# Reading a minibinder's interface with a Trypanosoma ubiquitin thioesterase

The starting design is a 76-residue minibinder that lays its first two helices against a ubiquitin thioesterase from Trypanosoma.

Target sequence: MSEHATTDLEGRYAQLATIQSEIDAAPLLSPTVEKLGDGCNLMTEFSDNPPMLVKVVSLWRNEETKYKGIRYARRDGNCFYRSVVFGMHESLLNNKERAGAHLERITDLSRQVVADYGNFAEDFCHPAVEMAKKIESGECSTVEQLYELSTNGEAEYALYFYRYAVSHHIRTHEDDFLPFVVGMGHETVSEFCSVEVDAVASEADNVQVVAFAQCFDVRVIVEYVDGREGDCTTRHTFQQKDSHDANEYTTIEVTLLYRPGHYDLLYK

Starting design: MISDEELLRALRKHVERMRDLFEINGIIVEMDGDTLVLRRDGKTYRHDARKDIRKVNKLLFLFLFKPDEFEEEIRR

Structure prediction before any mutation:
């Protein structure tokens, strides 16, 4: 490489470092829910993209959706896990029976993750289980308390637990996921999990959403802002049909907004 | 490298076990012998899994998650 080419490459690295610094400076989750409506920040984000803007506006104008708010997640590879986990925890607040069932499930998953990944995984499982305990006991009972507990270092370790639990679920249900995995261009479930789930900052796609919904018994709804023709977002629903909790407990439901490469949390 | 027979076996189990995921999203997916049958909005698509099982798995993924890419892929 010539000295000029090296200098250009150094300039590119400096630009990348600046962009990464700006991402890292953003809050992990926005501290408040932004009200959706004409003139909101989400609408402004799409002001230069009329086809997508029409779909974004449908989030609050379409009678079938009529979403009222959005909580933004940091634009990093963890945005799906951070958003869906926070939404799941919000639904568990002050819902003692469902929080108790969730605590049992996550405790069992923690044991399975440690068995699969080894004892080092306890450092990731422990904060996840402790959060579930705090929600179940009522020690964490408000969204403000949940926010503080979800935006600290322990919560960041807990995201590895959620990744490993999703990965474990996919690996132990290989036949159920293999057609999707092959459809995405991977040869094996193990390869997909290592690259697309376990890897730090790897982004989630629809397969991980399916696995999360099944693993944690949560209905996940994703509103897609995509390039498809139409005036509305595309909605996909992810859930496990035969949840043994369906007759005893309220279904936990989390709604996310997806636009290419990013998930945020939506509120009705 | 996973064999075509293993992929076909996985496809049959997948269709059976993921039926509710498809149905809640307005999609019917069935196996008619070795033929994958995909139905949405009154349209039906049929693809012989024995001819190219990897393409059939790709088509299934696209049909559910990326229908615009599905339309392009079925023309190939």

The binder covers a hydrophobic patch that includes target residues Leu178, Pro179, Phe180, Val210 and Phe238. Around it, binder Lys13, Arg17 and Arg54 form salt bridges with target Asp175, Asp176 and Glu187, respectively.

All structures and outcomes here are computed, and none has been measured in a laboratory. Each trial alters the best design so far, called the incumbent, and is compared with it.

## The hydrophobic patch and its acidic border

Trial 1. What happens with A10Q, in the binder's first helix?

Prediction: The modelled interface deteriorates sharply. Ala10 sits against target Leu178 and Pro179, whereas the glutamine variant cannot be placed reliably on the target. A longer, polar side chain probably fits poorly in this close, nonpolar space.

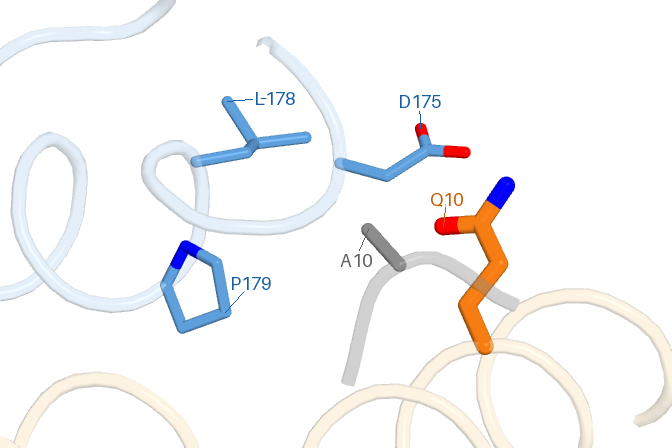
A10Q is shown with the old side chain in gray, the new one in orange, and target Asp175, Leu178 and Pro179 in blue. Throughout, dashed lines are the polar contacts of just the one model drawn; the text goes by what most predictions agree on, which may be fewer bonds.

Trial 2. How does F65Y, in the second helix, compare?

Prediction: It scores far below the incumbent. Phe65 nestles among target Phe180, Asn206, Val210 and Phe238, but with tyrosine no dependable complex emerges. The added hydroxyl may lack room or a hydrogen-bond partner in these largely hydrophobic surroundings.

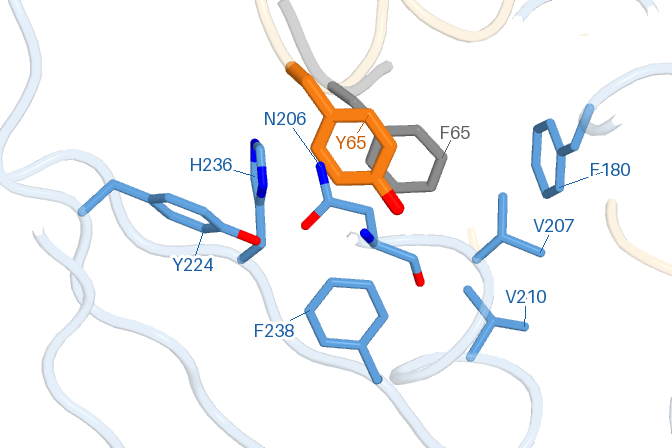
F65Y is overlaid on the incumbent's pose, near target Phe180, Asn206, Val210 and Phe238.

Trial 3. What does R17E, a charge reversal in the first helix, do?

Prediction: It is expected to diminish binding greatly. Arg17 forms a salt bridge with target Asp176, and glutamate leaves the binder's placement uncertain. Replacing an attraction with repulsion between acids is the likely cause.

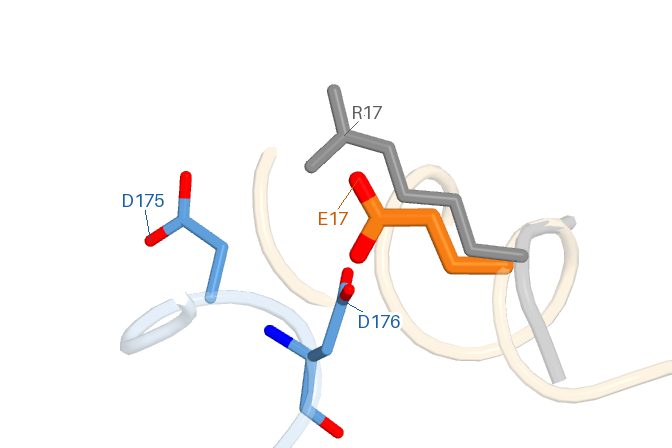
R17E is overlaid on the incumbent's pose beside target Asp175 and Asp176.

Trial 4. One turn farther along, how does L21E fare?

Prediction: This change is very harmful in the model. Leu21 rests against target Phe180, Val210 and Phe238, while the glutamate variant has no trustworthy docked arrangement. Burying a charge among these nonpolar groups would be costly.

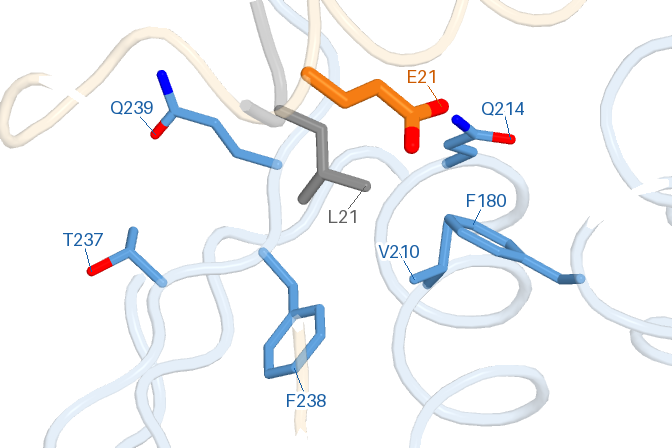
L21E is laid onto the incumbent's pose, with target residues including Phe180, Val210 and Phe238.

Trial 5. What follows from L11A, also in the first helix?

Prediction: The variant scores far below the incumbent, which is still the starting design. Leu11 touches target Pro179, and with alanine the binding geometry becomes uncertain. A methyl group is probably too short to cover the proline ring.

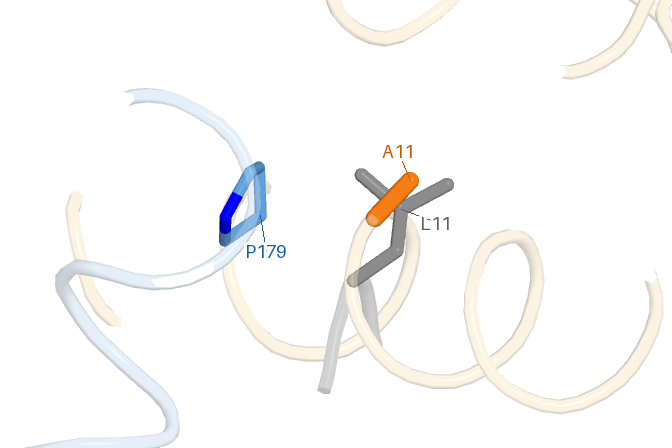
L11A is shown beside target Pro179.

## The first helix and the loop before it

Trial 6. What is the effect of D20G, late in the first helix?

Prediction: The modelled interface improves greatly, and D20G is carried forward. Asp20 touches target Lys241 but also lies near the negatively charged target Asp242. Gly20 makes no lasting contact with the target, so the benefit plausibly comes from removing repulsion, even though glycine usually destabilizes helices.

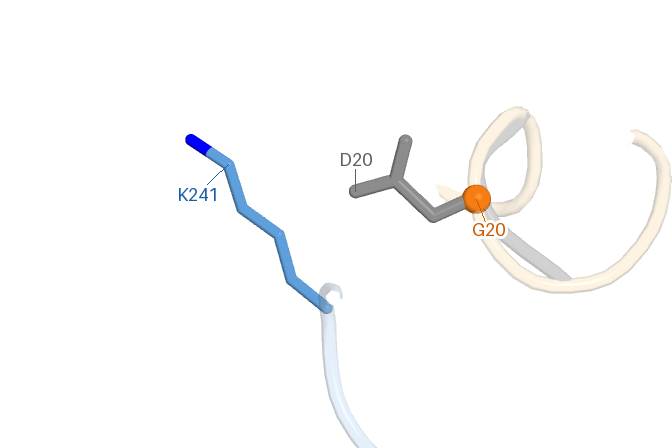
D20G is shown next to target Lys241.

Trial 7. Next door, what does L21I do?

Prediction: It scores below the incumbent. Where leucine packs against target Phe180, Val210 and Phe238, isoleucine only grazes target Val210, Gln214 and Gln239. Together with L21E, this suggests that the site needs leucine's shape as well as its hydrophobicity, since isoleucine branches closer to the backbone.

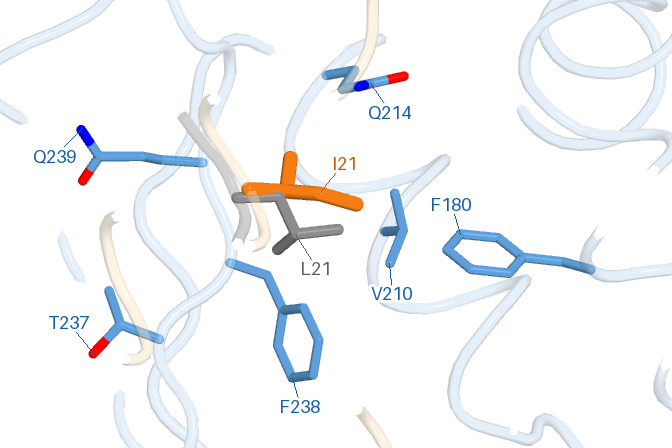
L21I appears with target Phe180, Val210, Gln214, Phe238 and Gln239.

Trial 8. How does I2H, in the binder's opening loop, fare?

Prediction: It is expected to boost binding, and it joins D20G in the incumbent. His2 keeps isoleucine's contact with target Leu178 and also reaches target Thr188, while binder Met1 settles against target Glu187. A ring that is polar yet able to pack may suit this mixed surface.

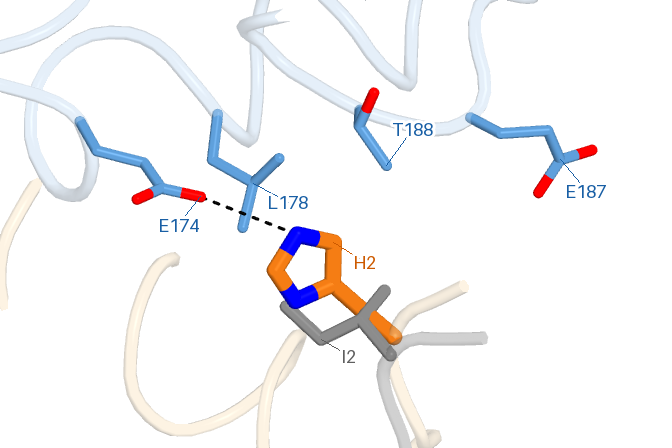
I2H is shown among target Glu174, Leu178, Glu187 and Thr188.

## Around target Leu178, Pro179 and Phe180

Trial 9. What comes of L64T, near the end of the second helix?

Prediction: It scores far above the incumbent and is kept alongside I2H and D20G. Leu64 contacts target Phe180, and its backbone hydrogen-bonds to target His236. Thr64 retains only the Phe180 contact. Elsewhere, binder Ala10 regains contact with target Pro179, and binder Met18 picks up target Phe177 and Val210. The smaller residue may let the first helix settle more closely.

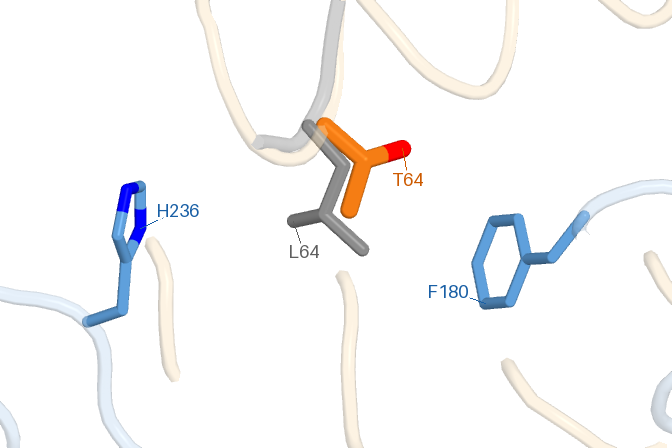
L64T is shown with target Phe180 and His236.

Trial 10. What does N57D, earlier in that helix, do?

Prediction: The change appears harmless but offers no clear gain, so the incumbent stays. Aspartate lies against target Pro179 and Val182 just as asparagine does, although binder Leu60 loses touch with target Phe180. The position may be exposed enough to tolerate a charge.

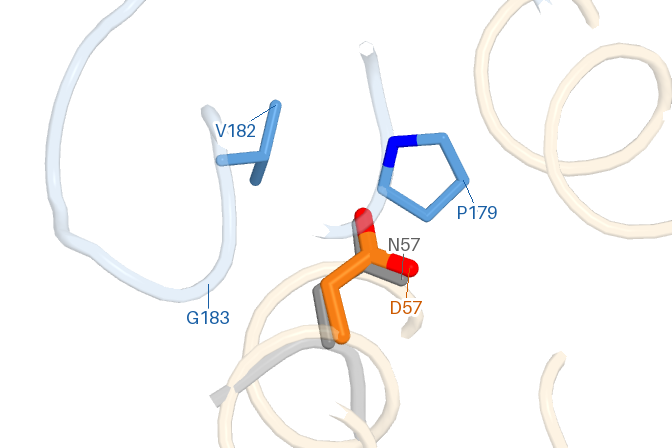
N57D appears beside target Pro179, Val182 and Gly183.

Trial 11. Back in the first helix, how does L11E compare?

Prediction: The modelled interface deteriorates severely. Leucine lies against target Pro179, which glutamate scarcely brushes. As with L11A, the likely problem is the loss of a substantial nonpolar partner for the proline.

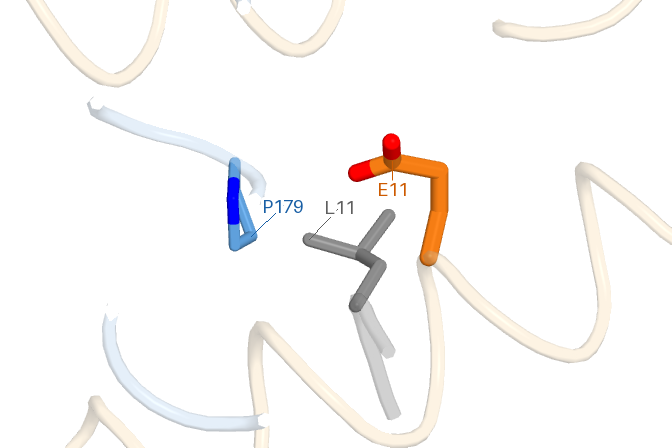
L11E is shown with target Pro179.

Trial 12. What happens with L7G, one turn earlier?

Prediction: It is expected to diminish binding. Leu7 contacts target Leu178, but glycine has no persistent partner. Binder His2 also loses target Leu178 and Thr188, binder Ala10 loses target Pro179, and binder Arg17 comes near the like-charged target Lys241. Leu7 therefore seems to help seat this end of the binder.

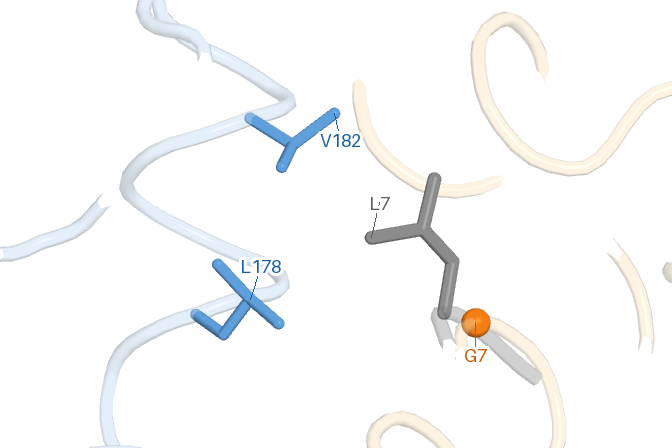
L7G is shown near target Leu178 and Val182.

Trial 13. How does L60N, in the second helix, fare?

Prediction: It scores far below the incumbent. Leu60 leans on target Phe180, and the asparagine variant yields no reliable placement. Because N57D loses that contact harmlessly, the cost may lie in putting a polar amide into hydrophobic surroundings, or in disturbing the binder's own packing.

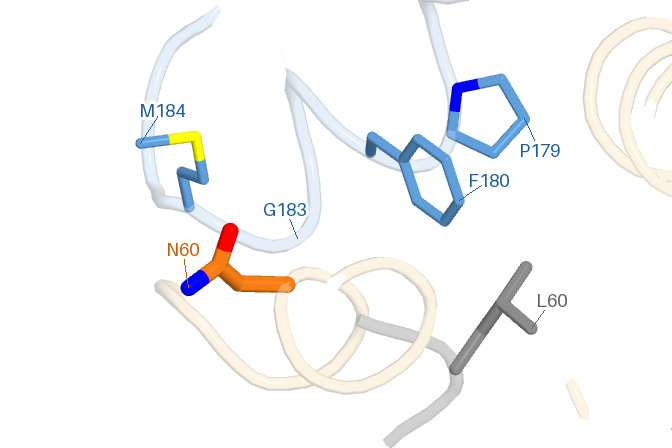
L60N is overlaid on the incumbent's pose beside target Pro179, Phe180, Gly183 and Met184.

## Along the two contacting helices

Trial 14. What is the effect of R19P, in the first helix?

Prediction: The change is harmful in the model. Neither arginine nor proline engages the target consistently here, yet neighbouring binder Met18 loses target Phe177 and Val210. Proline cannot donate a backbone hydrogen bond, so it probably distorts the helix that presents Met18.

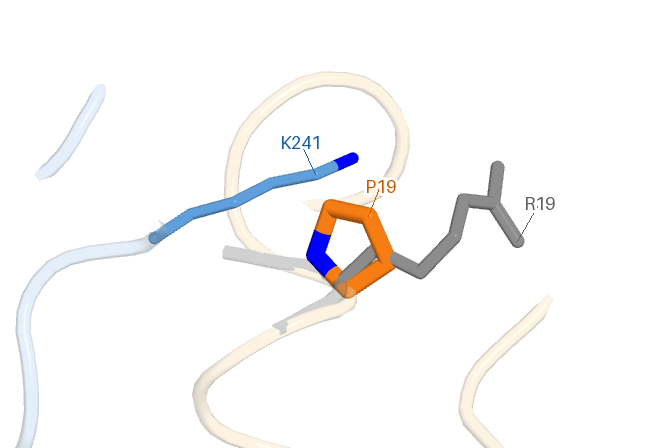
R19P is shown with target Lys241.

Trial 15. What does F65Q do in the second helix?

Prediction: The modelled interface deteriorates. Gln65 keeps phenylalanine's contacts with target Phe180 and Asn206 and adds hydrogen bonding to the latter, but gives up target Val210, Phe238 and a backbone hydrogen bond to target His236. Binder Leu21 and Asn25 gain contacts while binder Leu11 and Met18 lose packing. Taken with F65Y, this suggests that the pocket prefers a wholly nonpolar ring.

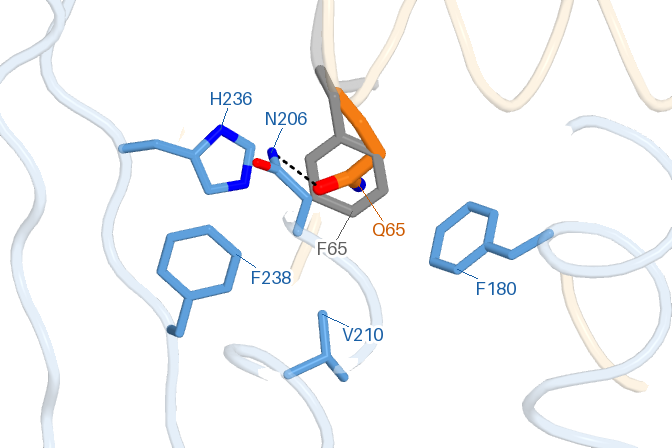
F65Q appears among target Phe180, Asn206, Val210, His236 and Phe238.

Trial 16. In the same helix, how does N57M compare?

Prediction: It scores about level with the incumbent and is not kept. Methionine preserves asparagine's contacts with target Pro179 and Val182, and binder Leu60 again parts from target Phe180. With amide, acid and hydrophobic side chains performing alike, this position seems permissive.

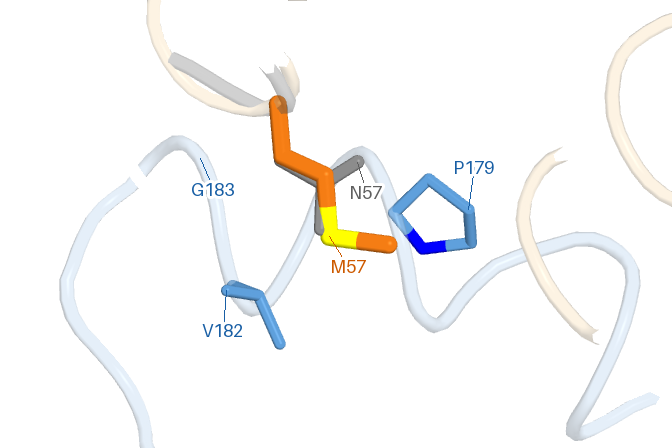
N57M is shown beside target Pro179, Val182 and Gly183.

Trial 17. What follows from L7F, in the first helix?

Prediction: The variant scores below the incumbent. Phenylalanine keeps leucine's contact with target Leu178 and adds target Val182, but binder Leu21 loses target Val210 and binder Leu60 loses target Phe180. Considered with L7G, this points to a preferred size, with the bulkier ring perhaps shifting the binder off the central patch.

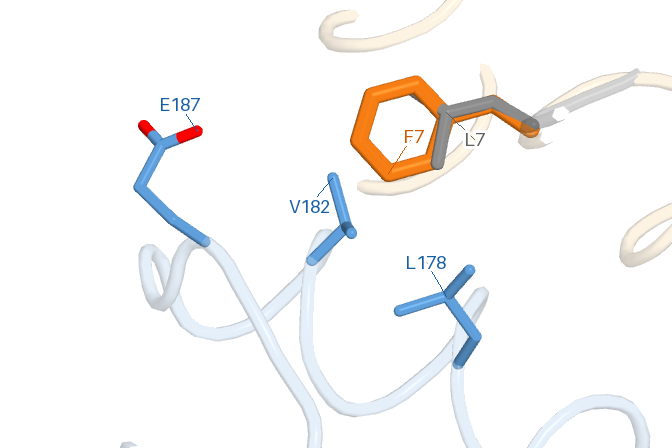
L7F is shown near target Leu178, Val182 and Glu187.

## The interface as a whole

The best design in the series carries I2H, D20G and L64T. It scores far above the start, and its interface is predicted with confidence.

Final design: MHSDEELLRALRKHVERMRGLFEINGIIVEMDGDTLVLRRDGKTYRHDARKDIRKVNKLLFLFTFKPDEFEEEIRR

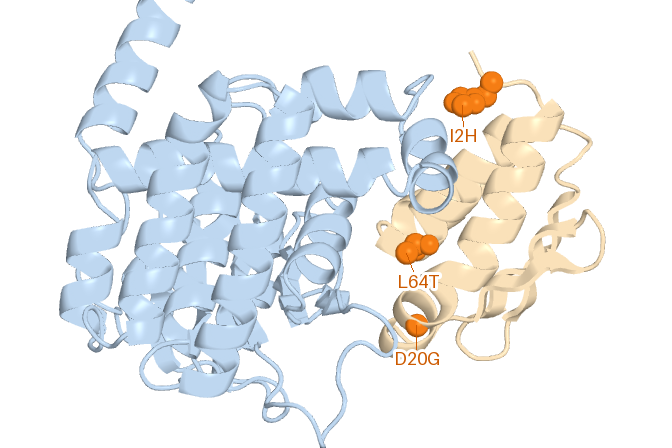
The whole final complex shows the target in pale blue and the binder in pale orange, with orange spheres marking side chains that differ from the start.

For this target, the predictions favor closely fitted hydrophobic packing. On the binder, that means leucine at 21 and phenylalanine at 65 against target Phe180, Val210 and Phe238, supported by leucine at 60. Along target Leu178 and Pro179, they favor leucines at binder positions 7 and 11, with a small alanine at 10.

Around this core, they favor a positive residue at binder position 17 facing target Asp176, and glycine over aspartate at 20, near target Asp242. Histidine is preferred to isoleucine at 2 and threonine to leucine at 64, while 57 accepts varied chemistry. They argue against polar or charged groups at the central hydrophobic positions, altering the size or branching of well-fitted leucines, acids facing the target's acids, and proline within the first helix.